# Designing an antibody Fv against a VOC domain-containing protein

The target is a VOC domain-containing protein: MANPFVHIELQTKDLGKAKEFYSKLFDWQLEDLPMPGGGAPYTMINVGEGTGGGMFTNPEPNVPPQWLAYVGVDDIEASTRKARELGGTVVKDVMEVGEHGWMSVIVDPGGAVFAMWKSKEG

The starting Fv, numbered sequentially along each chain: VH: QVQLQQPGAELVKPGTSMKLSCKASGYKFTDYLMHWVKQRPGQGLEWIGMIYPGNGDAKYNENFKSKATLTVDKSSSTAYMQFSSLTSEDSAVYYCVRLKLGAFGYTRILEYWGQGTTLTVSS VL: DIVLTQSPASLAVSLGQRATISCRASESLIKYNHDYLHWYQQKPGQPPKLLIFRASKRQSGIPVRFSGSGSRTDFTLTINPVEADDVATYYCHQDYNTIQTFGSGTKLEIK

Folding the sequences together gives this model.
Amino acid sequence: MANPFVHIELQTKDLGKAKEFYSKLFDWQLEDLPMPGGGAPYTMINVGEGTGGGMFTNPEPNVPPQWLAYVGVDDIEASTRKARELGGTVVKDVMEVGEHGWMSVIVDPGGAVFAMWKSKEG
Amino acid sequence: QVQLQQPGAELVKPGTSMKLSCKASGYKFTDYLMHWVKQRPGQGLEWIGMIYPGNGDAKYNENFKSKATLTVDKSSSTAYMQFSSLTSEDSAVYYCVRLKLGAFGYTRILEYWGQGTTLTVSS
Amino acid sequence: DIVLTQSPASLAVSLGQRATISCRASESLIKYNHDYLHWYQQKPGQPPKLLIFRASKRQSGIPVRFSGSGSRTDFTLTINPVEADDVATYYCHQDYNTIQTFGSGTKLEIK
Repeated sequence: MANPFVHIELQTKDLGKAKEFYSKLFDWQLEDLPMPGGGAPYTMINVGEGTGGGMFTNPEPNVPPQWLAYVGVDDIEASTRKARELGGTVVKDVMEVGEHGWMSVIVDPGGAVFAMWKSKEG
Repeated sequence: QVQLQQPGAELVKPGTSMKLSCKASGYKFTDYLMHWVKQRPGQGLEWIGMIYPGNGDAKYNENFKSKATLTVDKSSSTAYMQFSSLTSEDSAVYYCVRLKLGAFGYTRILEYWGQGTTLTVSS
Repeated sequence: DIVLTQSPASLAVSLGQRATISCRASESLIKYNHDYLHWYQQKPGQPPKLLIFRASKRQSGIPVRFSGSGSRTDFTLTINPVEADDVATYYCHQDYNTIQTFGSGTKLEIK
């Protein structure tokens, strides 16, 4: 049908401070899930109704703290090619994410970063 | 291909302790939670607990906290459940089950089941 | 703990007819816009087999005659049409909380 937003993800440098800030600002229910290989968790954000999100610590020094929106697509290879044809910059080409699905990361012509997602679950 | 290998049967005496094994193959053992489920003869299913193989942390059903200890051996990709002191009430089939996590944690289902170990505690 | 109440405890259905199995949760199972209720089939001597996850999603390889419906606290597994291979016990299961629970089961027999 349409291409919905499927997930909104905070990439932060300090997960603890982010959790404190957002839990005091919003009535979100946070749930920590283990990450592969241990370490800091992936924090799920339950917003009640509507598209939820997550938070995690991104240690990469060249990636600023940001909210990354994921848009669901039916054919991630075709959509990523189309994004490039439309003047987007493909920062991460289609890659498989474990047993979960595929993603790509795009910078639109105006400089905004977003992601596309195709679930292996359909 | 995900496989969970369990011994088919174990016969033990009351008052002993015992460790049931679950050998995993076909995936990265430390990336997925392992769950344990009890089923007494002719009865339903009881969730015992789960363990994070990457760091060994475990969570338990309150009813099983004093009975069972969950551990892993990462080098052999094997999960264990150890019983403290066996009674006839512990006679049951015990399943290990790998959780399937979907994208971002939205899907969390017990998908990959071992064949189960039938534990008989008898004098 | 979340209590899952299944009904009926047993059910006899003629081949080709519809079987309907109910599961009621003691509290709402909605989280992240999904119902965290799942359905399993178990035949004697076998482990449970996943049929339906998140209330209504059919697991890969499961025939379309199995369907799930409902939301929040009231859930239904429907088998239509019932075939001889469907003789089994069916369980609902919730993983809404860390502490997981199962329904008591519904035994399906052919009339």

All structures and binding outcomes here are computed predictions, and none has been measured.

## CDR-H1 and the neighbouring loops

Problem: Is VH Leu33Tyr bad news for binding?

Solution: No, good news: predicted binding rises. In CDR-H1, Leu33 has no lasting contact with the target, whereas tyrosine rests against target Pro34. Aromatic rings pair well with proline, which may explain the gain. Elsewhere, VH Arg108 now meets target Leu33 and VL Ile30 meets target Gly48 and Glu49, though VH Leu101 loses a backbone hydrogen bond to target His100. This candidate becomes the current lead.

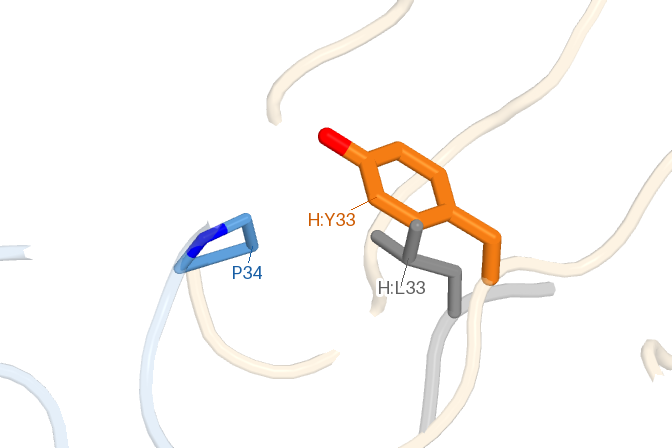
VH Leu33Tyr beside target Pro34, with the old side chain gray, the new one orange and the target blue. The close-ups each come from a single predicted structure, whose polar contacts are dashed; only those that persist from model to model count as bonds in the text.

Problem: If VH Gly102Gln and VL Lys31Arg/Asn33Tyr were the only differences from the current lead, would binding remain the same?

Solution: No, it is predicted to fall sharply, and the lead stays. In the lead, the VH Gly102 backbone hydrogen-bonds to target His100, VL Lys31 forms a salt bridge with target Glu31, and VL Asn33 hydrogen-bonds to the target backbone at Gly48 and Gly50. Larger side chains may crowd these close fits, but the candidate cannot be placed reliably and no single swap can be blamed.

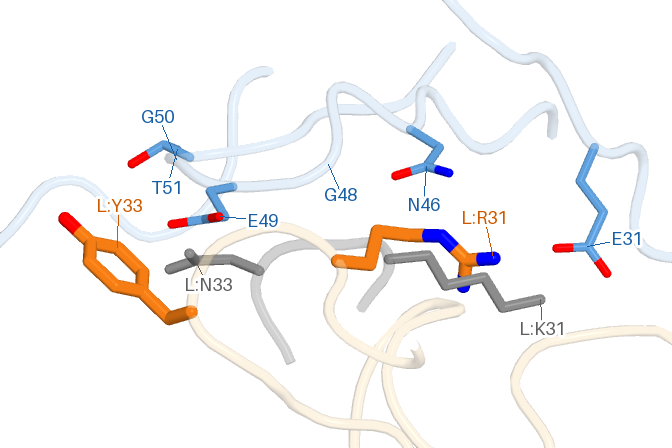
VL Lys31Arg/Asn33Tyr laid onto the earlier pose, near target Glu31, Gly48, Glu49 and Gly50.

Problem: Which tag fits VH Tyr32Lys: better, worse or tie?

Solution: A predicted tie. Tyr32 lies against target Glu99 and hydrogen-bonds to it, while lysine finds no steady partner despite its complementary charge. Target His100 trades contacts with VH Leu101 and Gly102 for one with VH Ala103, which may partly compensate. The swap is not kept.

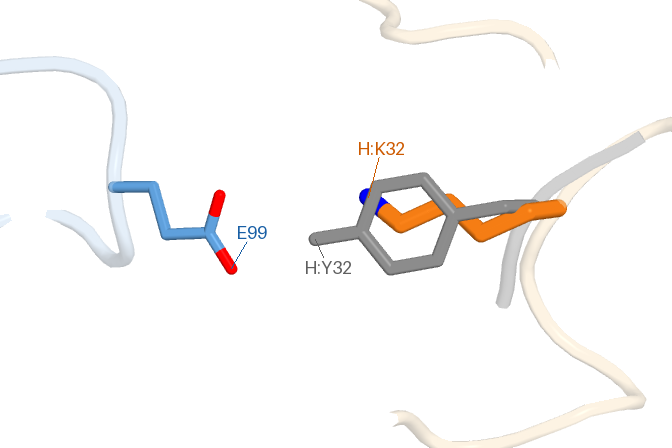
VH Tyr32Lys beside target Glu99.

Problem: Is VH Tyr32Lys/Lys100Tyr/Leu101Ile positive, negative or null for affinity?

Solution: Positive, by prediction. This time VH Lys32 forms a salt bridge with target Glu99, while VH Arg98 loses its own. In CDR-H3, Tyr100 lies against target Glu99 and His100, where Lys100 made no steady contact, and Ile101 only grazes the histidine that Leu101 leaned on. The added ring and the new charge pairing plausibly work together, though their shares cannot be separated. All three swaps enter the current lead.

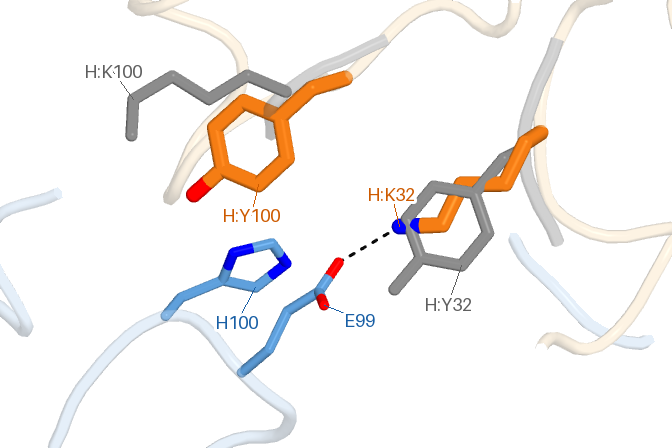
VH Tyr32Lys/Lys100Tyr with target Glu99 and His100.

## CDR-H3 and the target's strands

Problem: Is VH Lys32Tyr/Arg108Phe bad news for binding?

Solution: Yes, predicted binding suffers badly, and the candidate is dropped. The swaps remove the charges behind the salt bridges from VH Lys32 to target Glu99 and from VH Arg108 to target Glu31, and no trustworthy complex emerges. Earlier leads tolerate VH Tyr32, so losing the arginine is the likelier cause, though this pair cannot prove it.

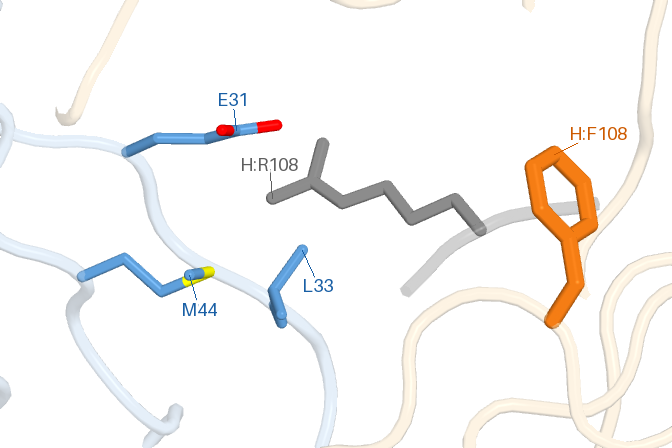
VH Arg108Phe laid onto the earlier pose, near target Glu31, Leu33 and Met44.

Problem: If VH Ala103Tyr were the only change, would binding remain the same?

Solution: Yes, it is expected to stay about level. Alanine already touches target His100 and Trp117, and tyrosine also reaches target Val97 and Met103. The contacts do not explain why covering more of this hydrophobic patch brings no clear gain. The current lead keeps alanine.

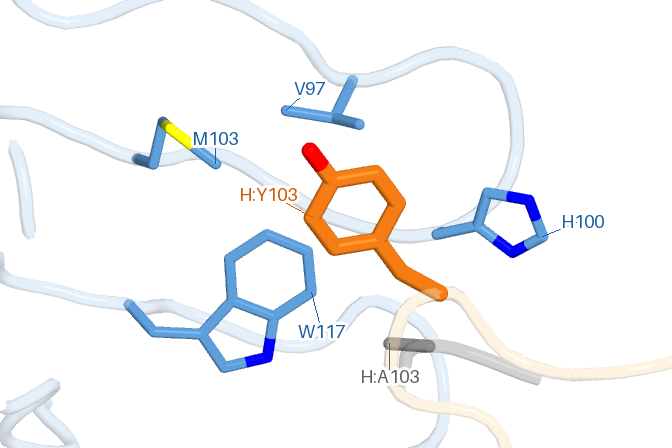
VH Ala103Tyr among target Val97, His100, Met103 and Trp117.

Problem: Is VH Phe104Gln better, worse or a tie?

Solution: Far worse in the prediction, so it is set aside. Phe104 nestles among target His7, Tyr70 and Trp117, while the glutamine candidate has no dependable bound arrangement. A flexible polar amide is probably a poor substitute for a ring in this aromatic cluster.

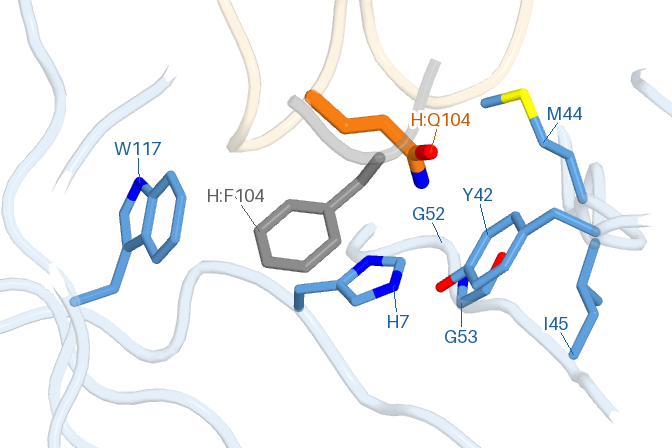
VH Phe104Gln laid onto the earlier pose, near target His7, Met44 and Trp117.

Problem: How does VH Tyr100Val/Phe104Tyr rate for affinity: positive, negative or null?

Solution: Strongly negative, as computed, and neither swap is kept. The candidate's placement is too uncertain to show new contacts. Valine may be too short to replace VH Tyr100 against target Glu99 and His100, and an added hydroxyl may not suit the aromatic cluster around VH Phe104. Either or both could be responsible.

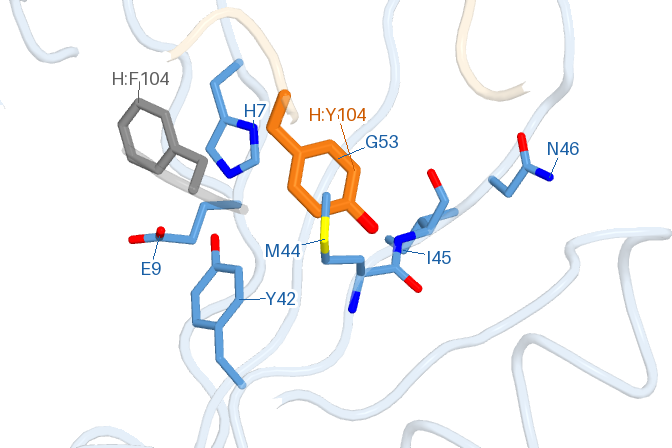
VH Phe104Tyr laid onto the earlier pose, near target His7, Glu9, Tyr42 and Met44.

Problem: Does VH Leu99Met spell trouble for binding?

Solution: No, the predicted effect is about neutral. Neither side chain holds a contact with the target, so exchanging one hydrophobic residue for another probably changes little. The current lead is unchanged.

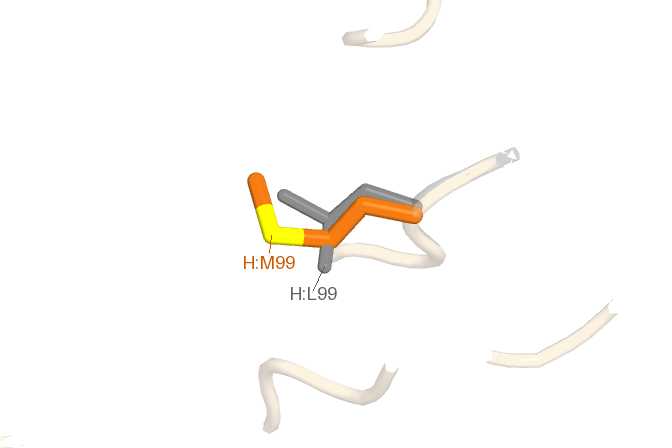
VH Leu99Met, with no target residue close enough to draw.

## CDR-L1 and the heavy-chain loops

Problem: With VL Tyr32Ala as the only difference, would binding hold steady?

Solution: No, modelled binding drops steeply. This CDR-L1 tyrosine hydrogen-bonds to target Glu31 and lies along target Met44, Ile45 and Asn46. Alanine instead makes backbone hydrogen bonds with target Val47 and Gly48. The Fv shifts, and VH Lys32 loses its salt bridge to target Glu99, suggesting that the ring helps position the whole binder. Tyrosine stays.

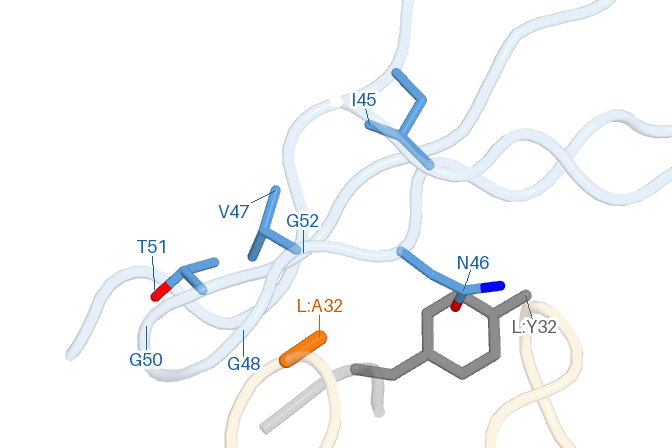
VL Tyr32Ala beside target Ile45, Asn46, Val47 and Gly48.

Problem: Which tag suits VH Phe104Tyr/Gly105Leu/Tyr106Phe: better, worse or tie?

Solution: Much worse, by prediction, and the lead stands. The swaps add a hydroxyl in the aromatic cluster, put bulk where VH Gly105 skims target Leu33 and Met44, and remove the VH Tyr106 hydroxyl that bonds to target His7. Any of these could hurt, and there is no credible complex to tell them apart.

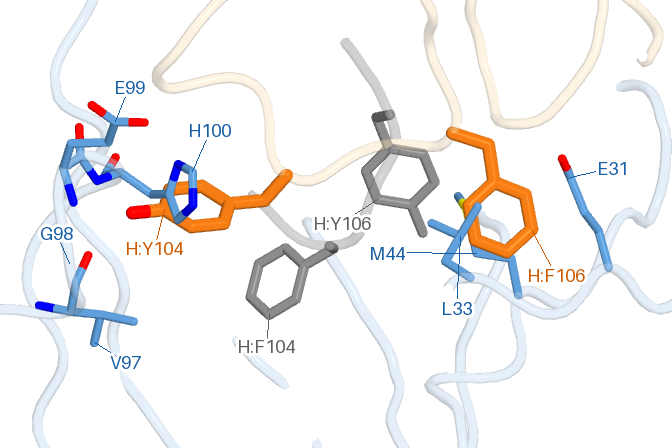
VH Phe104Tyr/Tyr106Phe laid onto the earlier pose, with target Glu31, Leu33, Met44 and His100.

Problem: Is VH Leu99Met/Ala103Tyr positive, negative or null for affinity?

Solution: Positive, the prediction says, although each swap alone ties. VH Tyr103 retains alanine's contacts with target His100 and Trp117 and adds target Val97 and Met103. Its backbone now also hydrogen-bonds to target His100. VH Met99 still has no steady target contact, so it may help indirectly by adjusting the loop. Both swaps join the current lead.

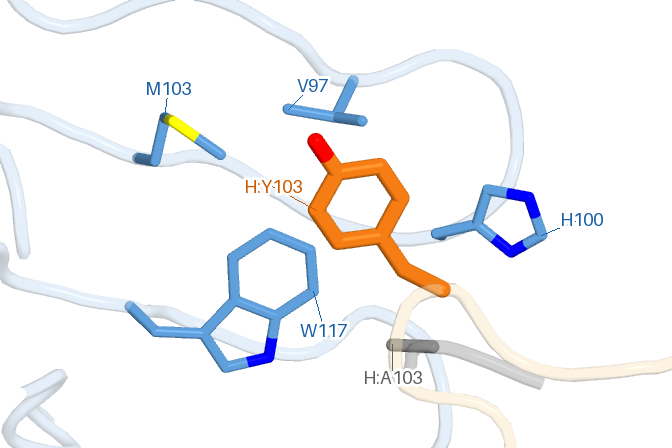
VH Ala103Tyr with target Val97, His100, Met103 and Trp117.

Problem: Is VH Tyr100Leu bad news for binding?

Solution: Yes, predicted binding suffers greatly. In the current lead, VH Tyr100 lies against target Glu99, His100 and Glu121, hydrogen-bonding to the latter two. Leucine merely brushes Glu99 and His100, and VH Tyr103 loses touch with target Met103. This polar patch appears to favor tyrosine's reach and hydroxyl, so the swap is dropped.

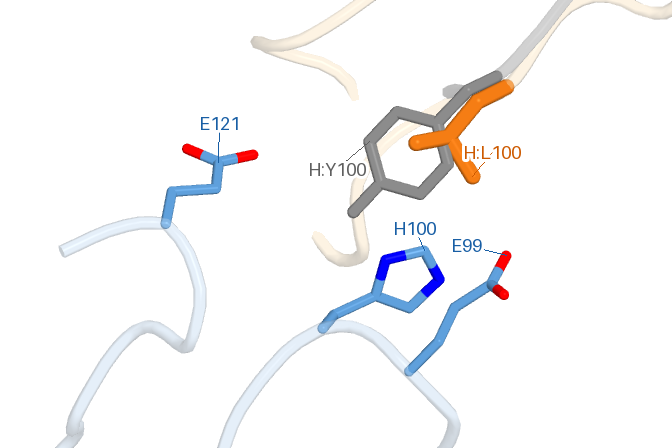
VH Tyr100Leu beside target Glu99, His100 and Glu121.

Problem: If VH Arg108Leu were the only change, would binding stay the same?

Solution: No, it is expected to decrease sharply. Leucine cannot replace the salt bridge to target Glu31, and the Fv finds no convincing placement. Together with the earlier phenylalanine candidate, this suggests that the position needs positive charge more than hydrophobic bulk. Arginine stays.

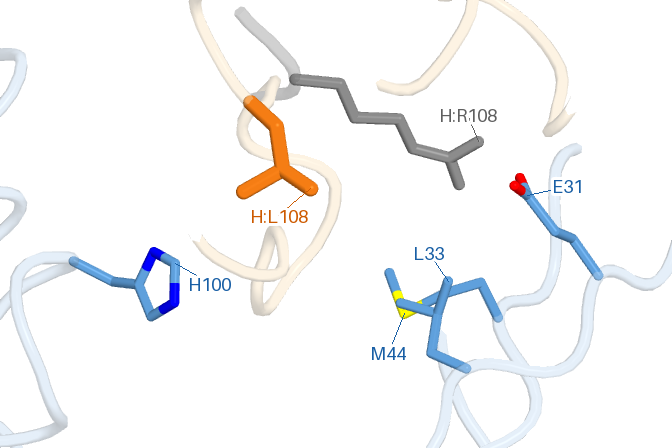
VH Arg108Leu with target Glu31, Leu33, Met44 and His100.

Problem: Is VH Lys32Tyr/Ile101Ser with VL Ile30Tyr better, worse or a tie?

Solution: Worse, as modelled, so none is kept. VH Tyr32 only grazes target Glu99, where lysine forms a salt bridge, and VH Tyr103 slips off target Met103. VH Ser101 skims target His100 and VL Tyr30 rests on target Glu49, much as the isoleucines do. The lost charge pair is a plausible cause, but it is not tested alone.

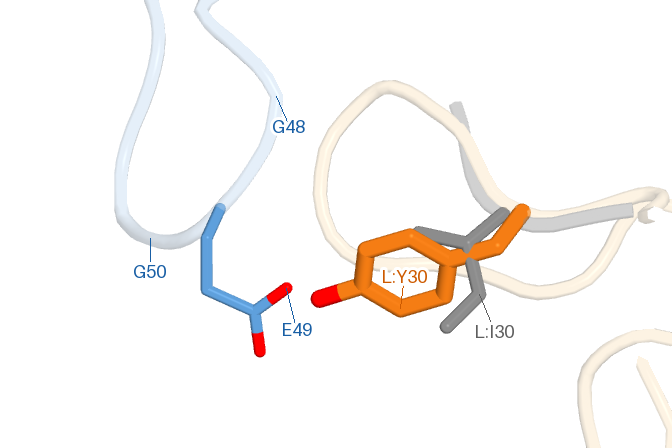
VL Ile30Tyr beside target Gly48, Glu49 and Gly50.

Problem: Does VH Asp31Gly/Tyr33Met with VL Tyr32Ile rate as positive, negative or null for affinity?

Solution: Strongly negative in the prediction, and the lead stays. In the lead, VH Asp31 and Tyr33 rest on target Pro36 and Pro34 respectively, while VL Tyr32 bonds to target Glu31 and covers Met44 through Asn46. The candidate yields no reliable complex. Losing the VL ring fits the earlier alanine result, but the VH swaps may also contribute.

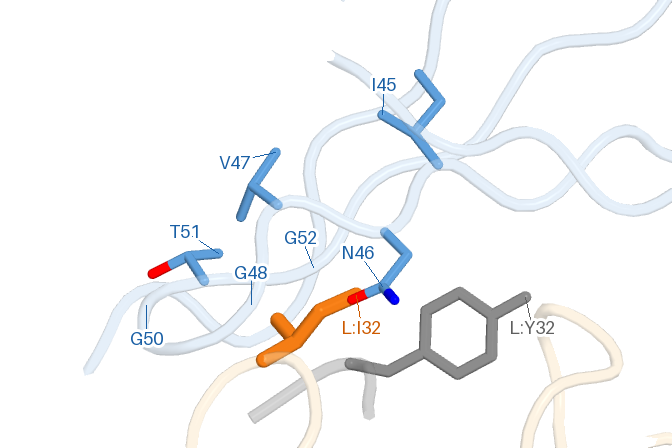
VL Tyr32Ile laid onto the earlier pose, near target Ile45, Asn46, Val47 and Gly48.

## The whole interface

The best design carries VH Tyr32Lys/Leu33Tyr/Leu99Met/Lys100Tyr/Leu101Ile/Ala103Tyr with VL unchanged. It has a confidently modelled interface and is predicted to bind far better than the start.

Its sequence is: VH: QVQLQQPGAELVKPGTSMKLSCKASGYKFTDKYMHWVKQRPGQGLEWIGMIYPGNGDAKYNENFKSKATLTVDKSSSTAYMQFSSLTSEDSAVYYCVRMYIGYFGYTRILEYWGQGTTLTVSS VL: DIVLTQSPASLAVSLGQRATISCRASESLIKYNHDYLHWYQQKPGQPPKLLIFRASKRQSGIPVRFSGSGSRTDFTLTINPVEADDVATYYCHQDYNTIQTFGSGTKLEIK

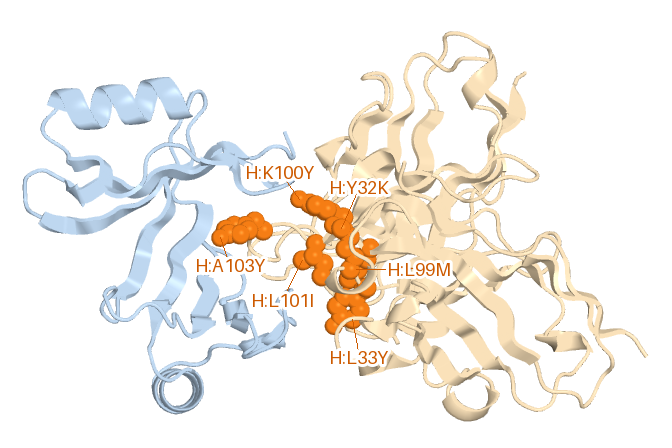
The final complex, with the target pale blue, the binder pale orange and side chains that differ from the start as orange spheres.

The predictions favor aromatic anchors supported by positive charges. Single swaps give the clearest case for VH Phe104 among target His7, Tyr70 and Trp117, VH Tyr100 at target His100 and Glu121, VL Tyr32 along target Met44 through Asn46, VH Tyr33 on target Pro34, and VH Arg108 opposite target Glu31.

Other preferences depend on context. VH Lys32 pairs with target Glu99 when accompanied by the CDR-H3 swaps, and VH Tyr103 improves predicted binding only alongside VH Met99, so a neutral swap can be worth retrying in combination.

The predictions argue against trading the anchor rings for nonaromatic side chains or making VH Arg108 hydrophobic. With less certainty, since these swaps come in groups, they also disfavor adding a hydroxyl to VH Phe104, removing one from VH Tyr106, and enlarging VH Gly102, VH Gly105 or VL Asn33.